The target is a carboxymuconolactone decarboxylase family protein from Actinomycetes.

Target sequence: MEPVRRDLPHGSRPLRGGTAQVSRTTVLDREVGQALSALSATAKRGLGDPGLAELVVIRASQLNHCAFCLDMHLALARRHGVSERQLDLLAAWEEAGDGVFDERERAALALTEAVTILTDGFVPAEVYSAAAKHFDEPRLAHLIALIVAINNWNRVMVARRIPPGGHTP

Starting minibinder: MIKVTAEIVDEDDKYVVFVLVFESDKGVLFFADYEIKNEEFSEESVLSVSDELIEIFPDELREYADDDDDEVEIIIKR

Folding the sequences together gives this model.
């Protein structure tokens, strides 16, 4: 894997150094990965809605600009039967209205935004209350845990600089 | 070569939740958690998900998949 092979446009990105640069960890520590995965798995199980879980995870990945996580979870969402229409419109879910995302989905997505962009309102009371109407106490706790878990994964994958993949010519 | 281990972390009469651990001889590459209906859980469905995820790995990870890894080993742990 070549660390840098092309010049970057001037002023757009830091240049990658030569052999003196410290490699970003190329493999994930197994124990750390297992702990992060256990959190994700526990949260998904407690939420009990695989399609909604993927919508939440994808939205957080969009907000954090984690291309790898976004690419991966779009594939997983399709396996869970999430419609192409919802996936295509997810980035604009608020403006798309309740005809595309129902009230429960919209409450979860609003909470996803608030927890992900934490300092933009510190999870406003109206966002939390809307989620509490659609998710009982245990499910709401697991929804919050799911949002936290994907935010952790987004940060790990971006810090490792793992790009999106797939079969793009 | 990529080895895939499916570690079951929770299950009930409706769903099985498992973590796919993707490893090479260089170490752990990636983790993916997946929830599937209990009635659909099988070595075949685990393999199907694993293969699909490997197919979308970036070149930085796929390099370890293209040689000697046309075989995926599924280990189910409880």
């Amino acid at each position: 894997m070549e660390p840098v092979r092309r010049d970057l446009p001037h002023g757009s990105r830091p240049l990658r150094g030569g052999t003196a640069q410290v490699s970003r960890t190329t493999v994930l520590d197994r124990e750390v990965g297992q702990a992060l995965s256990a959190l994700s798995a526990t949260a998904k199980r407690g939420l009990g809605d695989p399609g909604l879980a993927e919508l939440v995870v994808i939205r957080a990945s969009q907000l954090n600009h984690c291309a790898f996580c976004l690419d991966m979870h779009l594939a997983l969402a399709r396996r869970h039967g999430v419609s192409e229409r919802q996936l295509d419109l997810l980035a604009a879910w608020e403006e798309a209205g309740d005809g595309v995302f129902d009230e429960r989905e919209r409450a979860a997505l609003a909470l996803t935004e608030a927890v992900t962009i934490l300092t933009d309102g510190f999870v406003p009371a109206e966002v939390y209350s809307a989620a509490a109407k659609h998710f009982d106490e245990p499910r709401l706790a697991h929804l919050i845990a799911l949002i936290v878990a994907i935010n952790n994964w987004n940060r790990v994958m971006v810090a490792r600089r793992i790009p999106p993949g797939g079969h793009t010519p | 070569m990529i080895k895939v281990t499916a570690e079951i972390v929770d299950e009930d009469d409706k769903y099985v939740v498992f973590v796919l651990v993707f490893e090479s001889d260089k170490g752990v590459l990636f983790f993916a958690d997946y929830e599937i209906k209990n009635e659909e859980f099988s070595e075949e469905s685990v393999l199907s998900v694993s293969d699909e995820l490997i197919e979308i790995f970036p070149d930085e990870l796929r390099e370890y998949a293209d040689d000697d890894d046309d075989e995926v080993e599924i280990i189910i742990k409880r």

All structures and binding outcomes here are computational predictions, and none has been measured.

## Mutant 1

Q: What does V28P, in the binder's third strand, do?

A: Computed binding goes down, so the starting design remains the running best. V28 makes a backbone hydrogen bond with target L28 and rests against target R30. The mutant cannot be placed reliably on the target, leaving the cause unclear.

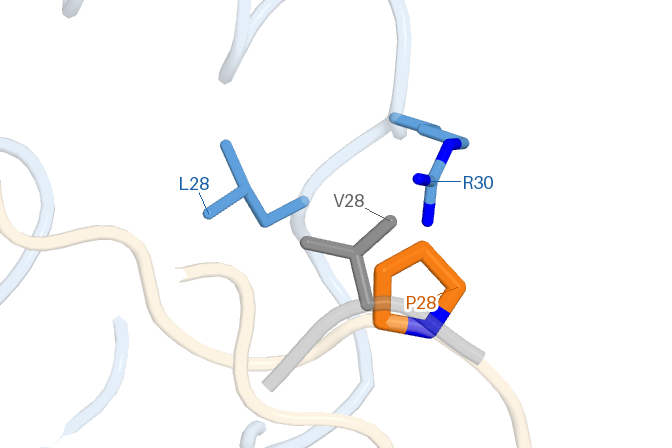
V28P near target L28 and R30, with the old side chain gray, the new one orange and target residues blue. Here and below, any dashes link polar atoms that lie close in one sampled model; the text goes by what most predictions agree on, which may be fewer bonds.

## Mutant 2

Q: How does P58S, in the binder's helix, fare?

A: It scores far above the start and becomes the running best. Proline lies against target F68, I162 and P163, whereas serine meets target P9. Other contacts rearrange, with binder V28 gaining a backbone hydrogen bond to target R160 and binder A32 reaching target M72. Removing a rigid proline may let the helix settle more favorably.

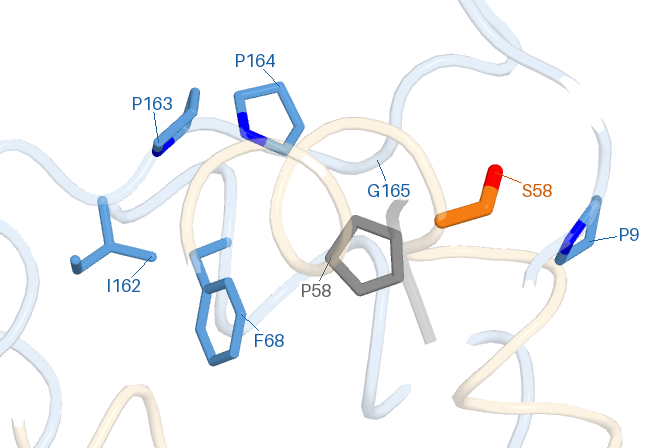
P58S with target P9, F68, I162 and P163.

## Mutant 3

Q: What follows from E35M, in the third strand?

A: Computed binding goes up, and E35M joins P58S in the running best. Methionine keeps glutamate's contacts with target K44 and P50 and adds target R45 and G48. Its flexible, nonpolar chain probably suits the proline ring and the hydrocarbon stems of the basic residues.

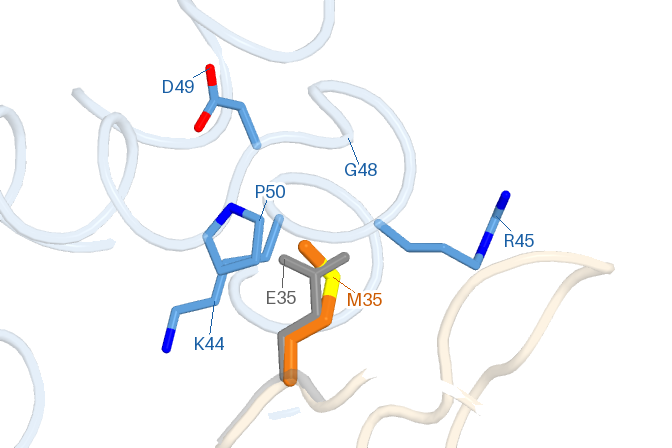
E35M with target K44, R45, G48 and P50.

## Mutant 4

Q: Does shortening a helix side chain with E63D matter?

A: Computed binding is about the same, and the edit is not kept. Glutamate touches target L15, while the shorter aspartate has no lasting partner. That contact seems dispensable, though a new one between binder F30 and target M72 could compensate.

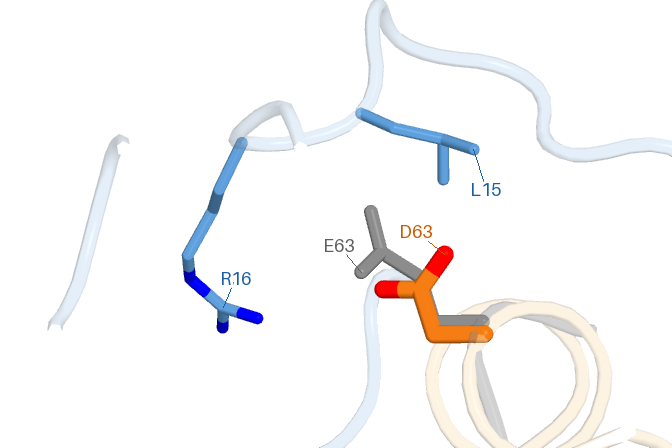
E63D with target L15 and R16.

## Mutant 5

Q: What about D10S, in the first strand?

A: It scores about level with the running best, which stays. Aspartate forms a salt bridge with target R45. Serine hydrogen-bonds to the same arginine and touches target A41, apparently an even trade.

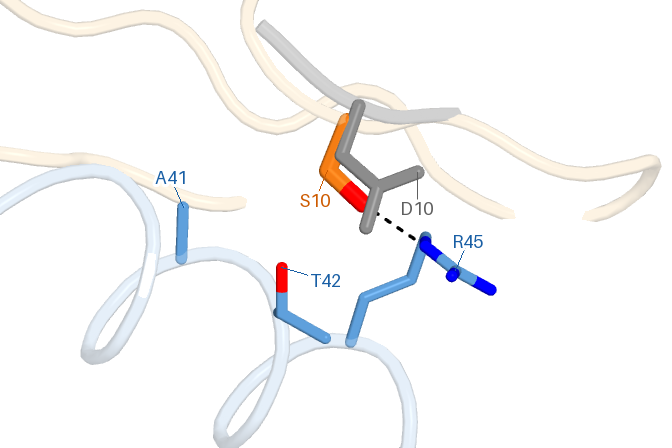
D10S with target A41 and R45.

## Mutant 6

Q: What happens when D59Q removes a charge from the helix?

A: It is expected to make little difference and is set aside. Aspartate's contact with target R13 gives way to a hydrogen bond to the backbone of target S12 and packing against target P14. This loop seems to accommodate either polar side chain.

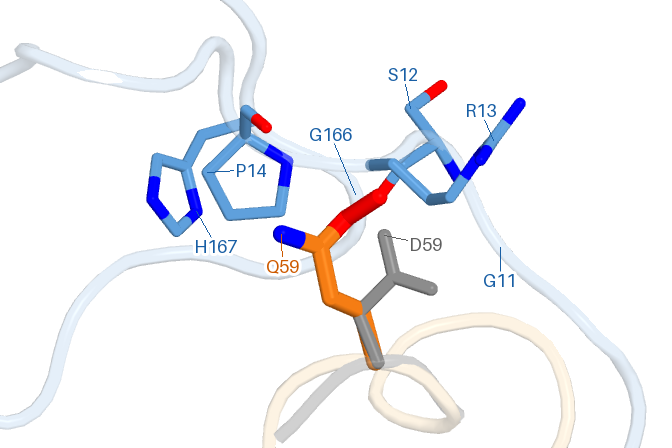
D59Q with target S12, R13 and P14.

## Mutant 7

Q: How does V28P fare alongside the helix edits R62Y and Y64N?

A: Computed binding hardly moves, and none is kept. P28 retains valine's contact with target R30. Y62 stays against target L8 and reaches target R13 and R16, but lacks arginine's hydrogen bonds to the target backbone at L8 and P9. N64 gives up tyrosine's packing on target T25 and only grazes target R16. Gains and losses may cancel.

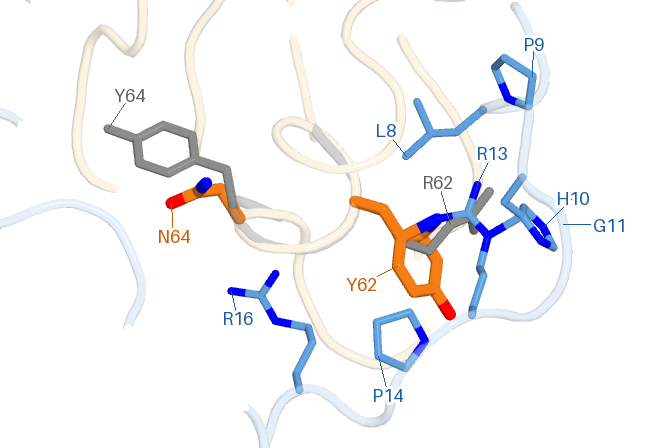
R62Y and Y64N with target L8, P9, R13 and R16.

## Mutant 8

Q: And if R62Y and Y64N come with R78K, at the binder's end?

A: This also scores about level, leaving the running best unchanged. Y62 preserves packing on target L8 and the hydrogen bond to the backbone of target P9. N64 just brushes target T25, and neither residue at binder position 78 steadily engages the target. Tyrosine appears able to cover part of R62's role.

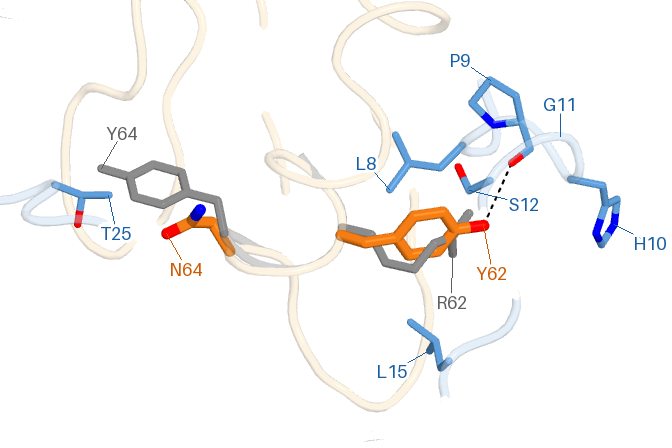
R62Y and Y64N with target L8, P9 and T25.

## Mutant 9

Q: What comes of V19F in the second strand, K26M in a loop and E43K in the helix?

A: Computed binding falls sharply, and all are dropped. Binder position 19 still meets target S37, and position 26 still skims target T26. K43 loses glutamate's contact with target M1 and scarcely reaches target V4. Phenylalanine's bulk or the charge reversal could be responsible, but neither is tested alone.

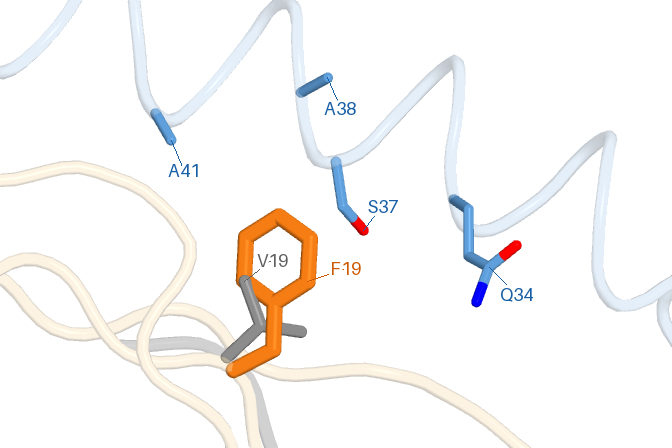
V19F with target Q34, S37 and A41.

## Mutant 10

Q: How do the helix edits D51N and F57V combine with E71R, in the fourth strand?

A: The mutant is expected to be a much weaker binder and is discarded. Salt bridges from binder D51 to target R6 and from binder E71 to target R5 disappear. F57 nestles among target F68, D71, M72, P164 and G165, of which valine reaches only F68. The binder also shifts position. Lost charge pairing and lost packing may both contribute.

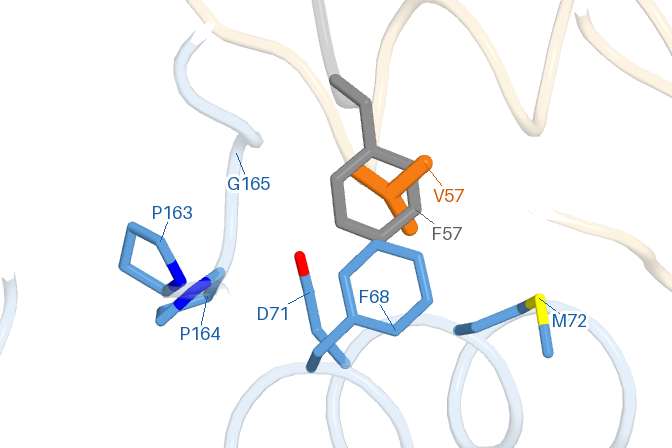
F57V with target F68, D71, M72, P164 and G165.

## Mutant 11

Q: Does L29I, in the third strand, change anything?

A: By the score it is roughly equal, so leucine stays. Both residues hydrogen-bond through their backbone to target R160. Some contacts change elsewhere, but a nonpolar side chain of the same size seems acceptable.

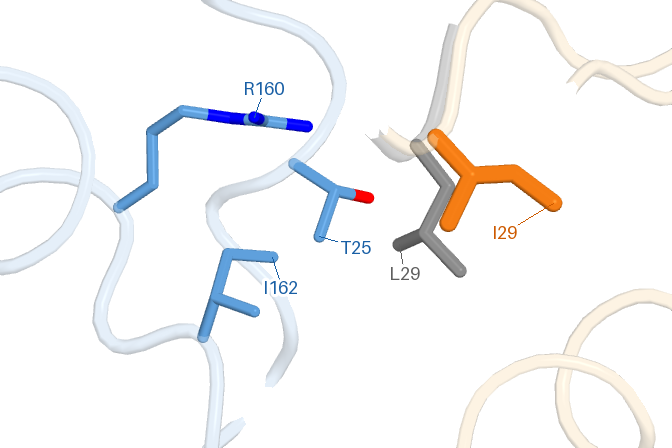
L29I with target T25, R160 and I162.

## Mutant 12

Q: What is the effect of M35G, in the third strand, with F57V and E63L in the helix?

A: The mutant scores far below the running best and is not kept. It has no dependable modelled placement, so its contacts are unknown. Plausibly, it misses M35's packing around target K44 and P50, and F57's around target F68 and M72. E63L also alters the residue facing target L15, and the effects cannot be separated.

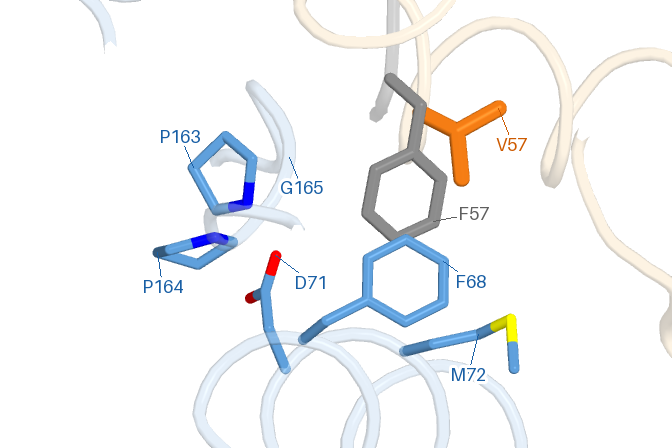
F57V with target F68, M72 and P164.

## Mutant 13

Q: What does E11K, in the first strand, do together with V28P and Y64N?

A: The combination is expected to help, and all three enter the running best. Binder position 11 only grazes target R45, before and after. P28 stays against target R30, with a backbone hydrogen bond to target L28 replacing valine's to target R160. N64 trades packing on target T25 for a glancing contact with target T26.

These contacts do not clearly explain the gain, and no single edit can take credit. V28P alone scores below the start, so its effect may depend on the surrounding sequence.

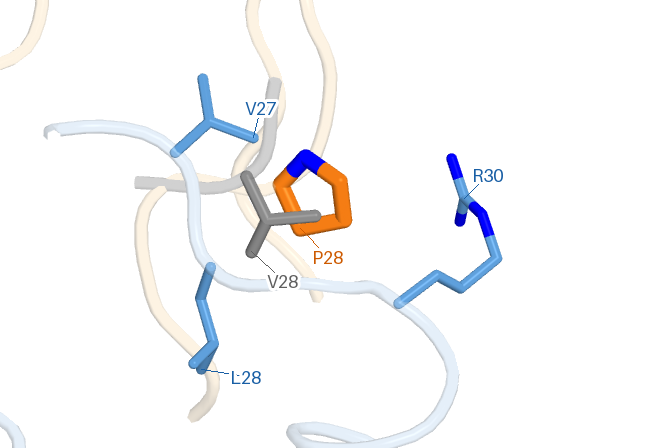
V28P with target V27, L28 and R30.

## Mutant 14

Q: Where do the strand edits Y15S and D33E lead, with S48G in the helix?

A: Computed binding drops steeply, and the running best stands. S15 loses tyrosine's packing on target G48 and P50, and glycine loses serine's hydrogen bond to target R79. E33 reaches target S37 and S40 and keeps its backbone hydrogen bond to target K44, but forfeits the salt bridge. The new contacts apparently cannot offset the losses, and glycine may also loosen the helix.

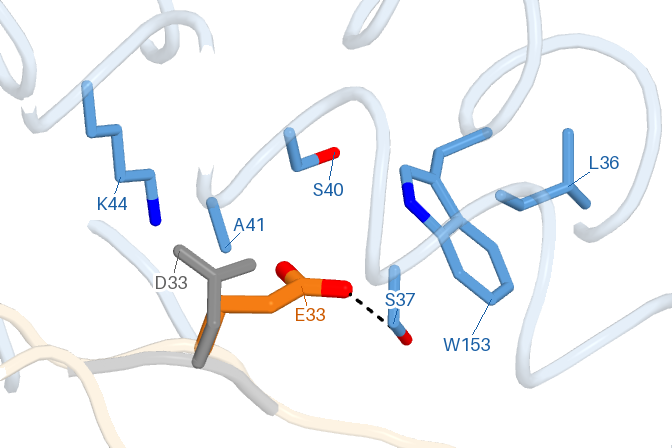
D33E with target S37, S40 and K44.

## Mutant 15

Q: What about adding aromatic rings through I54F in the helix, D70W in a loop and V72W in the fourth strand?

A: The result is far inferior by the score and is left behind. I54 touches target P9, while D70 and V72 pair backbone to backbone with target L8 and R6, respectively. No replacement holds a steady contact, and nearby helix residues lose target L8 and P9. The large rings may keep this target segment from lying along the binder.

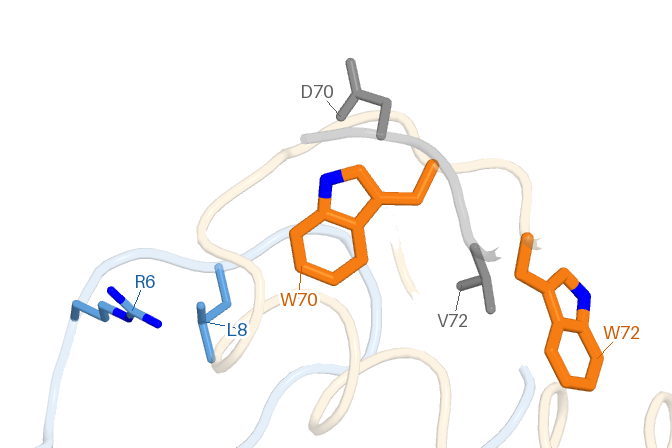
V72W and D70W with target R6 and L8.

## Mutant 16

Q: How does L29T, in the third strand, compare?

A: It is expected to hurt greatly, so leucine remains. The backbone hydrogen bond to target R160 survives, but packing changes elsewhere, including losses between binder D51 and target R6 and between binder E52 and target R79. Isoleucine branches like threonine and is tolerated in an earlier background, so polarity or smaller size is the likelier cause. The direct contact does not explain it.

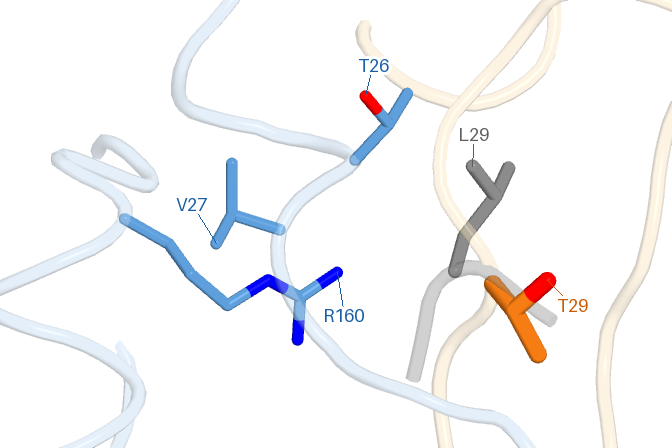
L29T with target T26, V27 and R160.

## What the predictions favor

The overall best is mutant 13, carrying E11K, V28P, E35M, P58S and Y64N. It is expected to be a much stronger binder than the start, and its interface is confidently predicted.

Final sequence: MIKVTAEIVDKDDKYVVFVLVFESDKGPLFFADYMIKNEEFSEESVLSVSDELIEIFSDELRENADDDDDEVEIIIKR

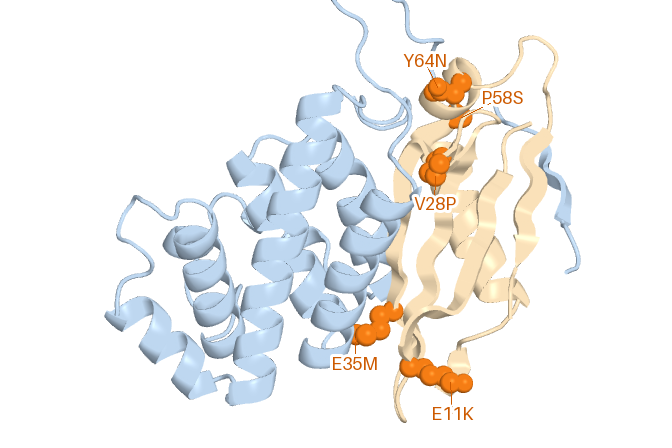
The final complex, with the target pale blue, the binder pale orange and side chains that differ from the start as orange spheres.

The predictions favor large nonpolar or aromatic side chains at the main packing sites: binder F30 and F57 against target F68 and M72, binder F31 against target W153, binder Y34 against target L76, and binder Y15 and M35 around target P50. Of these, only M35 is tested alone. Single edits also favor serine over proline at binder position 58, and leucine or isoleucine at 29.

Around this packing, the favored design sets acids against the target's basic residues. Binder D12, E23, D33, D51 and E52 pair with target R45, R30, K44, R6 and R79, respectively, and binder E71 and E73 with target R5. Binder D70, V72 and I74 bond to the target backbone from V4 to L8. Binder positions 10, 59 and 63 tolerate the polar replacements tried.

The predictions argue against threonine at binder position 29. With less certainty, because the edits come in groups, they also discourage shrinking binder Y15, M35 or F57, disturbing the salt bridges to target R5, R6 and K44, and adding bulky rings at binder positions 19, 54, 70 and 72.